# Mutating a nanobody against an ASCH domain-containing protein

Target, an ASCH domain-containing protein from candidate-phyla bacteria: MKTIYFTVGEPYKSLILQGKKTVEGRLCKGKFSELQVGDFLQFQDTGECLEIIALTHYPSFKAMLENEGLKHTLPGITEIDHGREVYYQFYTPEEEKTFGVLAISIRLKTT

Starting nanobody: DVQLQASGGGSVQAGGSLRLSCVASQNIDDLIFIGWYRQVPGSQRERVALIIFGIFLYAGSVEGRFTISRDNAKNSIYLQMNNLKPEDSAVYYCRALTGNSYWGQGTQVTVSS

In silico complex, binder last:
């Protein structure tokens, strides 16, 4: 059981904390490739802790968005192509093909 | 819906500067992203500069010459374009994403050698 520190930009950080965004999508590389169910993600800036309850691998962000649903991954976005475009601001299709996509199912650990 | 009003285009000689403005109909902080795209005839619109998740992203061809900025009190973003080159000539569009994608009217930038 380990804790990995990470950052998420608004509005999605707030949506995670409200329980509205339950799936975080990342390339399966670096520290994210080492995750296991039962590990924690912790916001580096504010310290809230998220329990990882499932990990699902996809070949692409499109596949992740279709199977996990936009309401769980990118609440507010209504079209798969717009959702893909959000990820492609940070990742290239080449990186997507090389590393694959990890859907990280999370819940906020409240105290 | 988000309405976007872009302005500030014009003609300038190579090496010159222009500043584009875009006014949004709602607070910038309520948008998933907002920024500038450009299009030359016969090509697809390409991202020039974007504000997403508090991060400022630039196309490689404009990095170091263009600066995107925001003024939340005016619901506005700006593109400061310095050291302009003829290849920067294009129609520039302001774009925002929230639930859907919205585009402003284009503003022409023409850089002559």
């Amino acid at each position: 059981m380990k804790t990995i520190y990470f950052t998420v930009g608004e509005p999605y950080k707030s949506l995670i904390l409200q329980g509205k965004k339950t799936v975080e999508g990342r390339l399966c590389k670096g520290k994210f490739s080492e995750l296991q169910v039962g590990d924690f993600l912790q916001f580096q800036d504010t310290g809230e802790c998220l329990e990882i309850i499932a990990l699902t691998h996809y070949p692409s962000f499109k596949a992740m968005l279709e199977n996990e649903g936009l309401k769980h991954t990118l609440p507010g976005i209504t079209e798969i192509d717009h959702g893909r475009e959000v990820y492609y601001q940070f990742y290239t299709p080449e990186e997507e093909k090389t590393f694959g996509v990890l859907a990280i199912s999370i819940r906020l650990k409240t105290t | 819906d988000v309405q976007l009003q872009a302005s500030g285009g014009g003609s300038v000689q190579a090496g010159g500067s222009l500043r584009l403005s875009c006014v949004a109909s709602q607070n910038i902080d309520d948008l998933i992203f907002i920024g500038w795209y450009r299009q030359v005839p016969g090509s697809q619109r390409e991202r020039v500069a974007l504000i997403i998740f508090g991060i400022f992203l630039y196309a490689g061809s404009v990095e170091g010459r263009f600066t995107i900025s925001r003024d939340n009190a005016k619901n506005s973003i700006y593109l400061q374009m310095n050291n302009l080159k003829p290849e920067d000539s294009a129609v520039y569009y302001c774009r925002a994403l929230t639930g859907n994608s919205y585009w402003g009217q284009g503003t022409q930038v023409t850089v002559s050698s």

The target site comprises helical residues Pro11, Tyr12, His82, Glu85, Val86, Gln89 and Phe90, and loop residues Gly9, Glu10 and Gly76 through Glu79. All mutations are in the binder, whose numbering is sequential rather than an antibody scheme. Structures and binding effects alike are computed, not measured.

## Round 1: L57S and T98L

Problem: Leu57 in CDR2 rests against target Gln89, while Thr98 in CDR3 grazes Gly76 and Ile77. Is L57S/T98L predicted to be affinity-enhancing, affinity-reducing or neutral?

Solution: Strongly affinity-reducing, as modelled. No reliable pose emerges. Serine may be too small to cover Gln89, but either mutation could be responsible. The starting design stays.

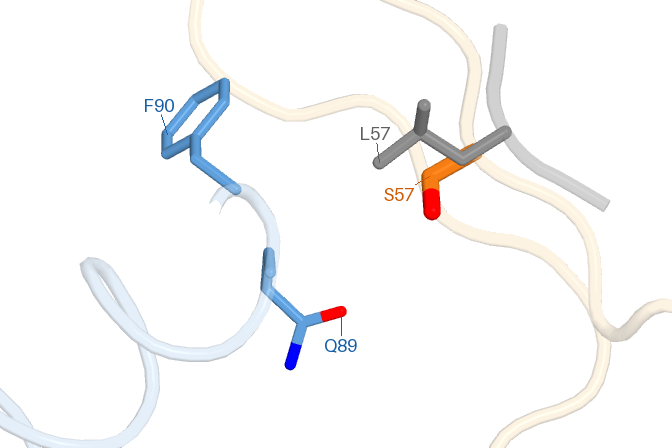
L57S beside target Gln89 and Phe90, with the old side chain gray, the new orange and target residues blue. These views use one predicted model apiece and draw its polar contacts as dashes; a bond that most other predictions lack is treated as absent in the text.

## Round 2: L50M and R95K

Problem: Leu50 in CDR2 contacts target Gln89, and Arg95 in CDR3 forms a salt bridge with Glu85. Is L50M/R95K predicted to bind worse than the starting design?

Solution: Yes, it is predicted to be worse. Lys95 keeps the bridge and binder Phe33 gains contact with Glu85, but Met50 only brushes Gln89. Looser packing may be the cost, or lysine may replace arginine's broad charged group imperfectly.

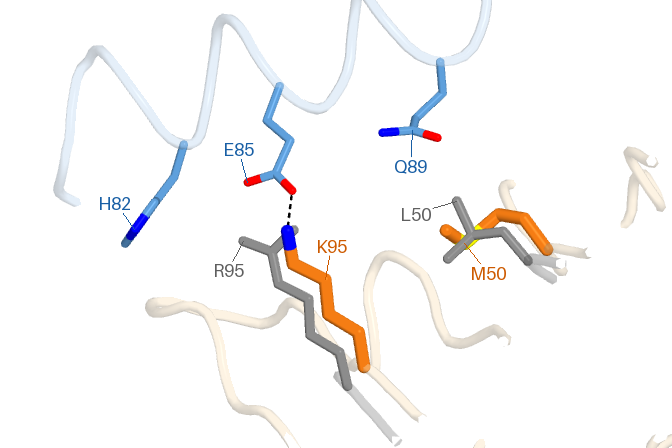
R95K and L50M near target His82, Glu85 and Gln89.

## Round 3: F53M and N100T

Problem: Phe53 in CDR2 sits among target Gly9, Pro11, Tyr12, Val86 and Phe90. Asn100 in CDR3 skims Glu79 and His82. Does F53M/N100T improve recognition?

Solution: Yes, predicted recognition improves, and both mutations carry forward. Met53 retains Gly9, Tyr12 and Phe90 as partners, while Thr100 hydrogen-bonds to His82. The new bond or methionine's flexible fit may help, though their effects cannot be separated.

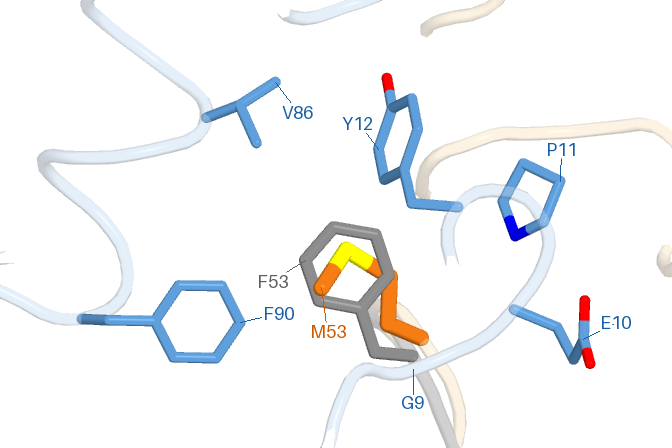
F53M among target Gly9, Pro11, Tyr12, Val86 and Phe90.

## Round 4: I52T and T100F

Problem: Ile52 in CDR2 lies against target Gln89 and Phe90, and Thr100 bonds to His82. Is I52T/T100F expected to enhance affinity, reduce it or neither?

Solution: Predicted affinity falls sharply. Thr52 keeps only Phe90, Phe100 just brushes Thr78 and His82, and binder Gly99 loses its backbone-to-backbone hydrogen bond with target Thr78. Lost packing and lost bonds probably both contribute.

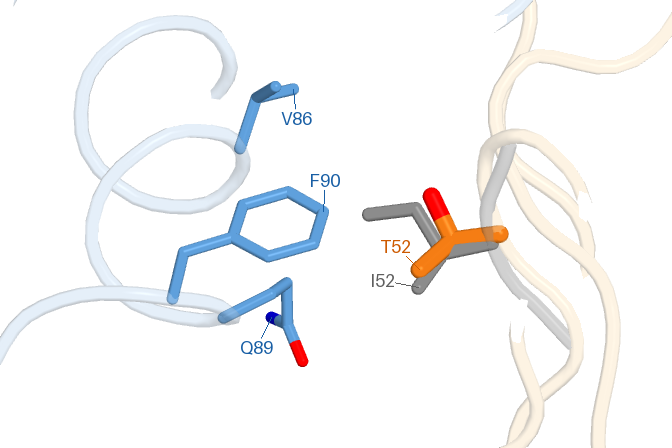
I52T beside target Val86, Gln89 and Phe90.

## Round 5: L57N and L97I

Problem: Leu57 contacts target Gln89, and Leu97 in CDR3 leans on His82. Is L57N/L97I predicted to bind worse than the best design so far?

Solution: Yes, far worse, with no dependable modelled pose. Added polarity at 57 or branching nearer the backbone at 97 could spoil the fit.

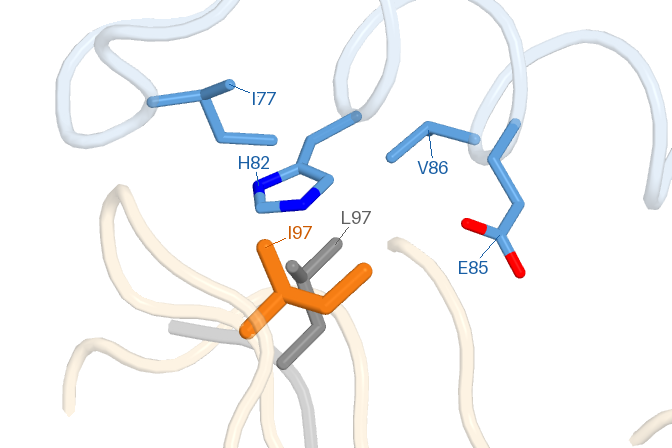
L97I near target Ile77, His82, Glu85 and Val86.

## Round 6: R95G and T98N

Problem: Arg95 pairs with target Glu85, and Thr98 lightly touches Gly76 and Ile77. Does R95G/T98N improve recognition?

Solution: No, predicted recognition worsens greatly, and the binder's placement is uncertain. Glycine cannot form the salt bridge, a plausible cause, although T98N may contribute.

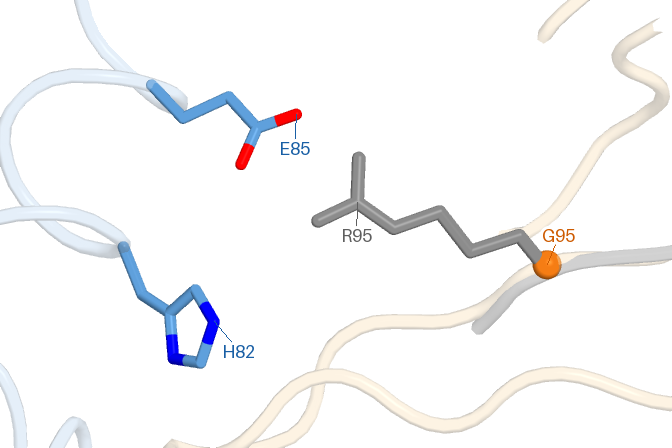
R95G laid onto the earlier pose, near target His82 and Glu85.

## Round 7: L97F and T100I

Problem: Leu97 rests on target His82, to which Thr100 hydrogen-bonds. Is L97F/T100I predicted to be affinity-enhancing, affinity-reducing or neutral?

Solution: About neutral in the prediction, so neither mutation is kept. The pose shifts: Phe97 meets target His82 and Glu85, and binder Phe33 gains Glu85, Val86 and Gln89. Ile100 has no lasting partner, binder Ile32 leaves target Pro11 and Tyr12, and framework Arg47 loses its hydrogen bond to Gln89. Gains and losses appear to cancel.

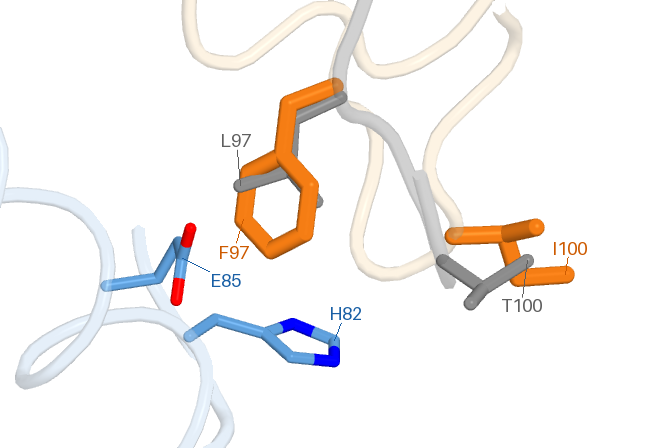
L97F and T100I near target His82 and Glu85, with the old binder laid onto the new pose.

## Round 8: F33L and R95W

Problem: Phe33 in CDR1 grazes target Glu85 and Gln89, while Arg95 bridges to Glu85. Is F33L/R95W predicted to bind worse than the best design so far?

Solution: Yes, much worse, and the computed pose is unreliable. Tryptophan adds bulk without a positive charge, which probably suits Glu85 poorly. The share due to F33L is unknown.

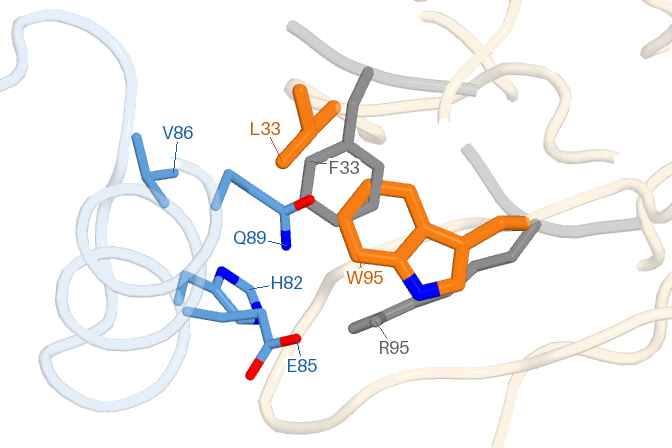
R95W and F33L near target His82, Glu85, Val86 and Gln89.

## Round 9: L57F and R95Y

Problem: Leu57 lies against target Gln89, and Arg95 pairs with Glu85. Does L57F/R95Y improve recognition?

Solution: No, predicted recognition is far poorer, without a convincing pose. Tyrosine can donate a hydrogen bond but cannot replace the charge pairing, and either new ring might crowd the target helix.

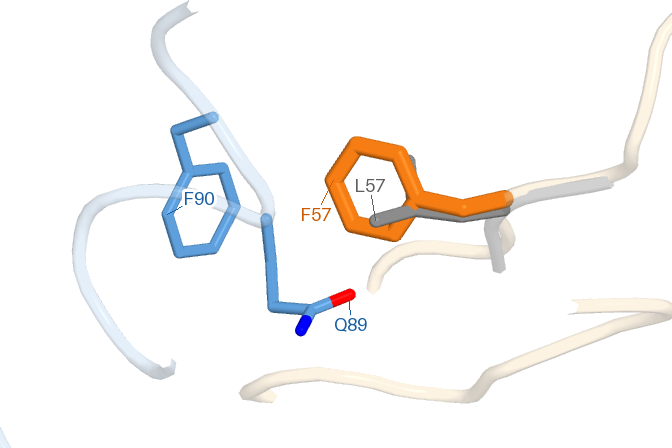
L57F laid onto the earlier pose, beside target Gln89 and Phe90.

## Round 10: I55M and T100W

Problem: Ile55 in CDR2 skims target Phe90, and Thr100 bonds to His82. Is I55M/T100W expected to enhance affinity, reduce it or neither?

Solution: It reduces predicted affinity. Met55 settles against Phe90 and Trp100 against target Glu79, but the His82 bond disappears. Binder Ile32 also loses Pro11, and Gly99 its backbone pairing with Thr78. As with Phe100, a large ring may displace the neighbouring backbone.

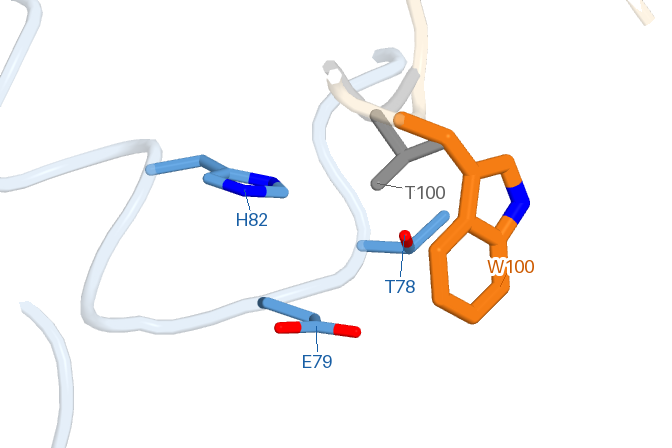
T100W near target Thr78, Glu79 and His82.

## Round 11: L50I and R95A

Problem: Leu50 contacts target Gln89, and Arg95 bridges to Glu85. Is L50I/R95A predicted to bind worse than the best design so far?

Solution: Yes, the prediction is far worse and gives no trustworthy pose. Losing the charge at 95 is again a likely cause, though reshaping residue 50 may add to it.

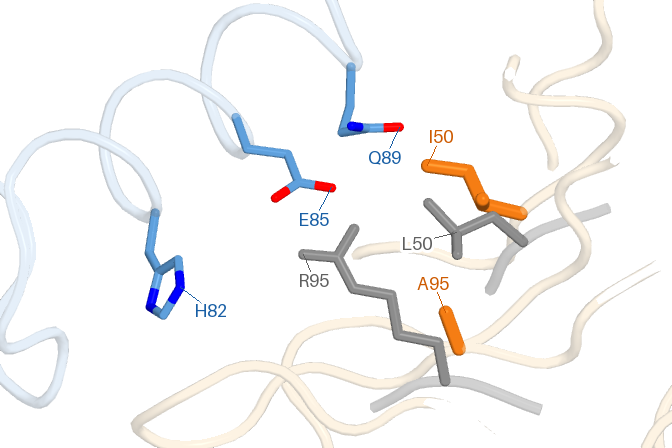
L50I and R95A near target His82, Glu85 and Gln89.

## Round 12: L50T and T98L

Problem: Leu50 rests on target Gln89, while Thr98 brushes Gly76 and Ile77. Does L50T/T98L improve recognition?

Solution: No, predicted recognition worsens sharply. Thr50 hydrogen-bonds to Gln89 and binder Phe33 packs there too, but Arg47 loses its own bond to that residue. Leu98 finds no stable contact. The new bond may be a poor trade for Arg47's and for leucine's packing, though T98L, also present in round 1, could be responsible.

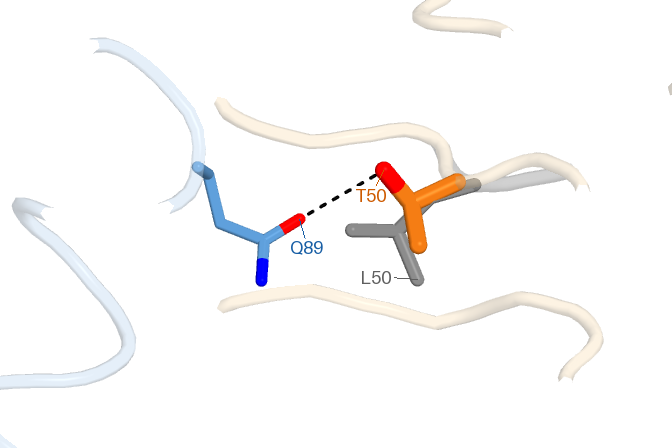
L50T beside target Gln89.

## Round 13: I52L and G99S

Problem: Ile52 contacts target Gln89 and Phe90, and Gly99 in CDR3 bonds through its backbone to Thr78. Is I52L/G99S predicted to be affinity-enhancing, affinity-reducing or neutral?

Solution: Strongly affinity-reducing, as computed, with no settled pose. The close approach to Thr78 may require glycine's small size and flexibility, or position 52 may need isoleucine's shape.

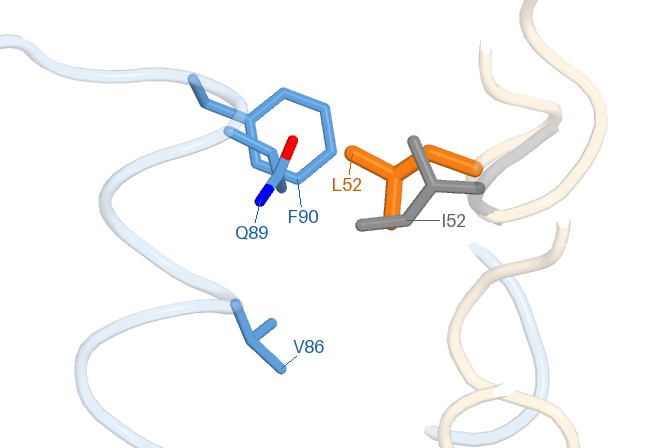
I52L laid onto the earlier pose, near target Val86, Gln89 and Phe90.

## Round 14: I52A and M53T

Problem: Ile52 meets target Gln89 and Phe90, while Met53 meets Gly9, Tyr12 and Phe90. Is I52A/M53T predicted to bind worse than the best design so far?

Solution: Yes, predicted binding is much worse, and the pose is uncertain. Shortening both side chains probably removes nonpolar cover from the target's aromatic patch.

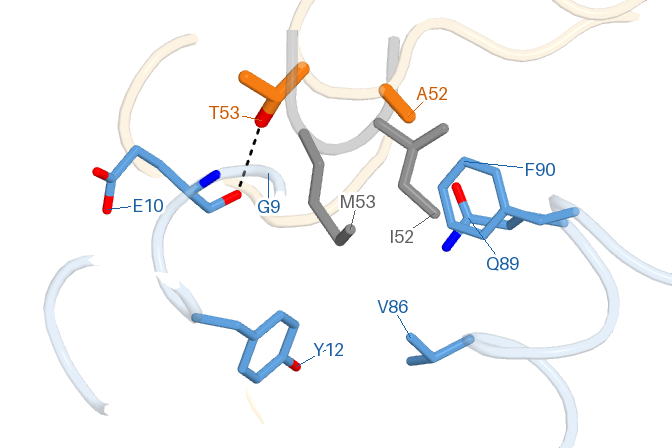
M53T and I52A near target Gly9, Tyr12, Gln89 and Phe90.

## Round 15: F33Y and L50Y

Problem: Phe33 lightly touches target Glu85 and Gln89, and Leu50 sits against Gln89. Does F33Y/L50Y improve recognition?

Solution: No, predicted recognition drops steeply, and no reliable arrangement appears. Two tyrosines may overfill the space around Gln89.

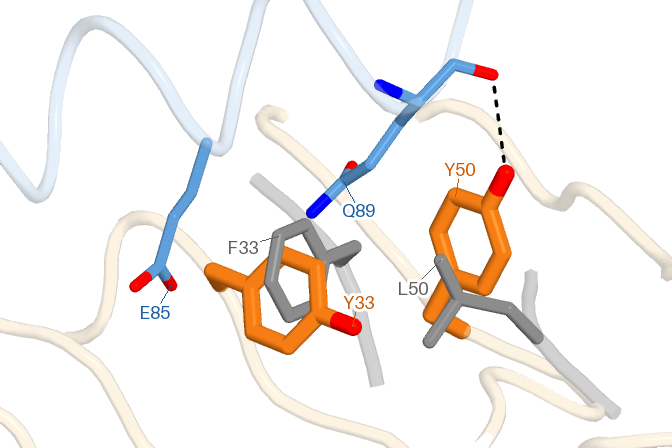
F33Y and L50Y near target Glu85 and Gln89.

## Round 16: I52M and G99N

Problem: Ile52 lies on target Gln89 and Phe90, and Gly99 pairs with the Thr78 backbone. Is I52M/G99N expected to enhance affinity, reduce it or neither?

Solution: Predicted affinity is greatly reduced, with no dependable pose. As in round 13, residue 52 stays hydrophobic, which points to its altered shape or to the added side chain at 99.

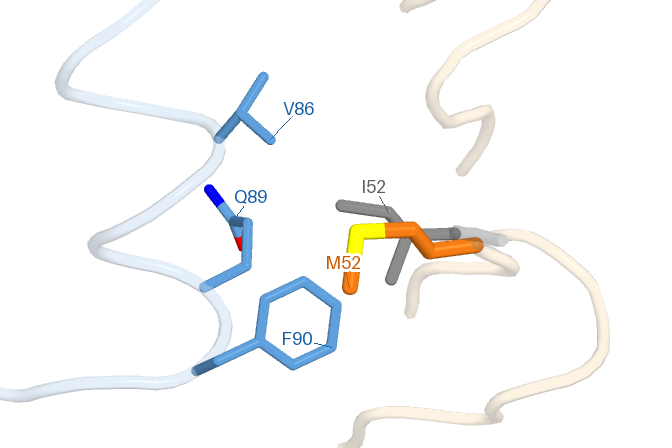
I52M laid onto the earlier pose, near target Val86, Gln89 and Phe90.

## Round 17: L50Y and G99Y

Problem: Leu50 contacts target Gln89, and Gly99 hydrogen-bonds to Thr78. Is L50Y/G99Y predicted to bind worse than the best design so far?

Solution: Yes, far worse in the prediction, which cannot place the binder with confidence. Either close-fitting position may lack room for a ring.

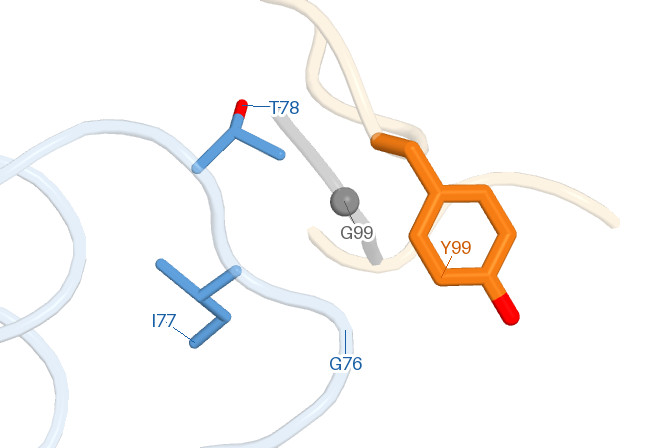
G99Y beside target Gly76, Ile77 and Thr78.

## Round 18: L31F and S101I

Problem: Leu31 in CDR1 has no consistent target contact, while Ser101 in CDR3 rests on target His82. Does L31F/S101I improve recognition?

Solution: Yes, predicted recognition improves, and both mutations join F53M and N100T. Phe31 still lacks a steady partner, Ile101 contacts His82, and binder Phe33 gains packing against Gln89. A subtle loop adjustment is possible, but the contacts do not clearly explain the gain.

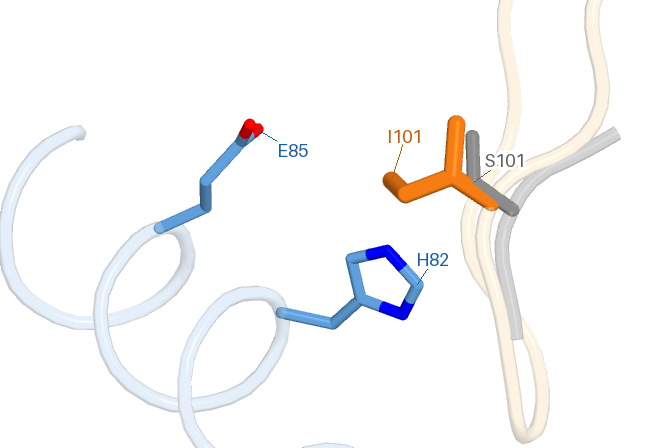
S101I near target His82 and Glu85.

## Round 19: D29S and I101A

Problem: Asp29 in CDR1 makes no lasting target contact, and Ile101 leans on target His82. Is D29S/I101A predicted to be affinity-enhancing, affinity-reducing or neutral?

Solution: Affinity-enhancing, as modelled, and both mutations are kept. Ser29 has no steady partner, Ala101 retains His82, and binder Phe33 trades Gln89 for Glu85. Bulk at 101 seems unnecessary. Removing a negative charge might ease the approach to this acidic site, but neither mutation is tested alone.

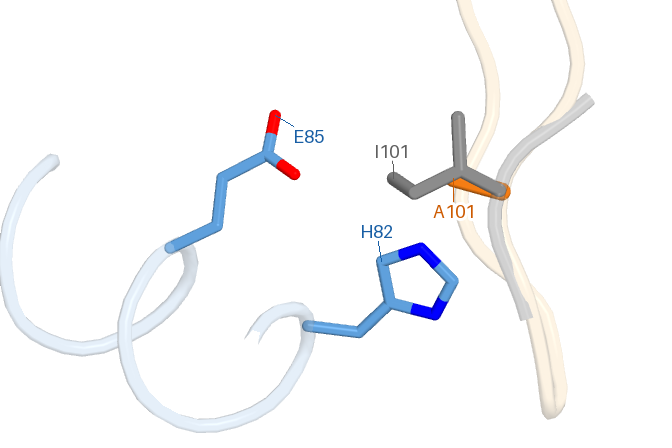
I101A near target His82 and Glu85.

## The resulting design

The best design overall carries D29S, L31F, F53M, N100T and S101A relative to the start. Its predicted binding is far better, and its interface is modelled with confidence.

Final sequence: DVQLQASGGGSVQAGGSLRLSCVASQNISDFIFIGWYRQVPGSQRERVALIIMGIFLYAGSVEGRFTISRDNAKNSIYLQMNNLKPEDSAVYYCRALTGTAYWGQGTQVTVSS

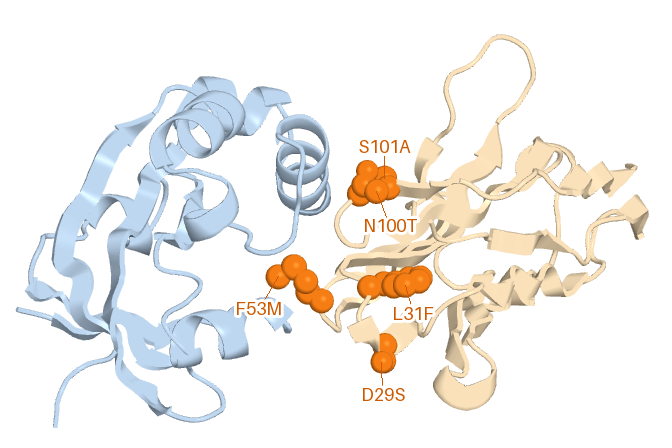
The final complex, with the target pale blue, the binder pale orange and side chains that differ from the start as orange spheres.

## What this target wants from a binder

The predictions favor a positive charge opposite target Glu85, supplied by Arg95, with Phe33 packed alongside. Around target Gln89 and Phe90 they favor aliphatic side chains at Leu50, Ile52 and Leu57, while framework Tyr37 and Arg47 hydrogen-bond to Gln89. Nonpolar Ile32 and Met53 cover the target stretch from Gly9 to Tyr12.

In CDR3, the favored arrangement has Gly99 pairing with the backbone of target Thr78, while Leu97, a hydrogen-bonding Thr100 and Ala101 surround His82. Position 101 keeps this contact with small and larger side chains alike.

The predictions disfavor variants with an uncharged residue at 95, a side chain at 99, a large ring at 100, or replacements at 50, 52 and 57, even conservative ones where tried. Because every round pairs two mutations, these preferences for single positions remain inferences.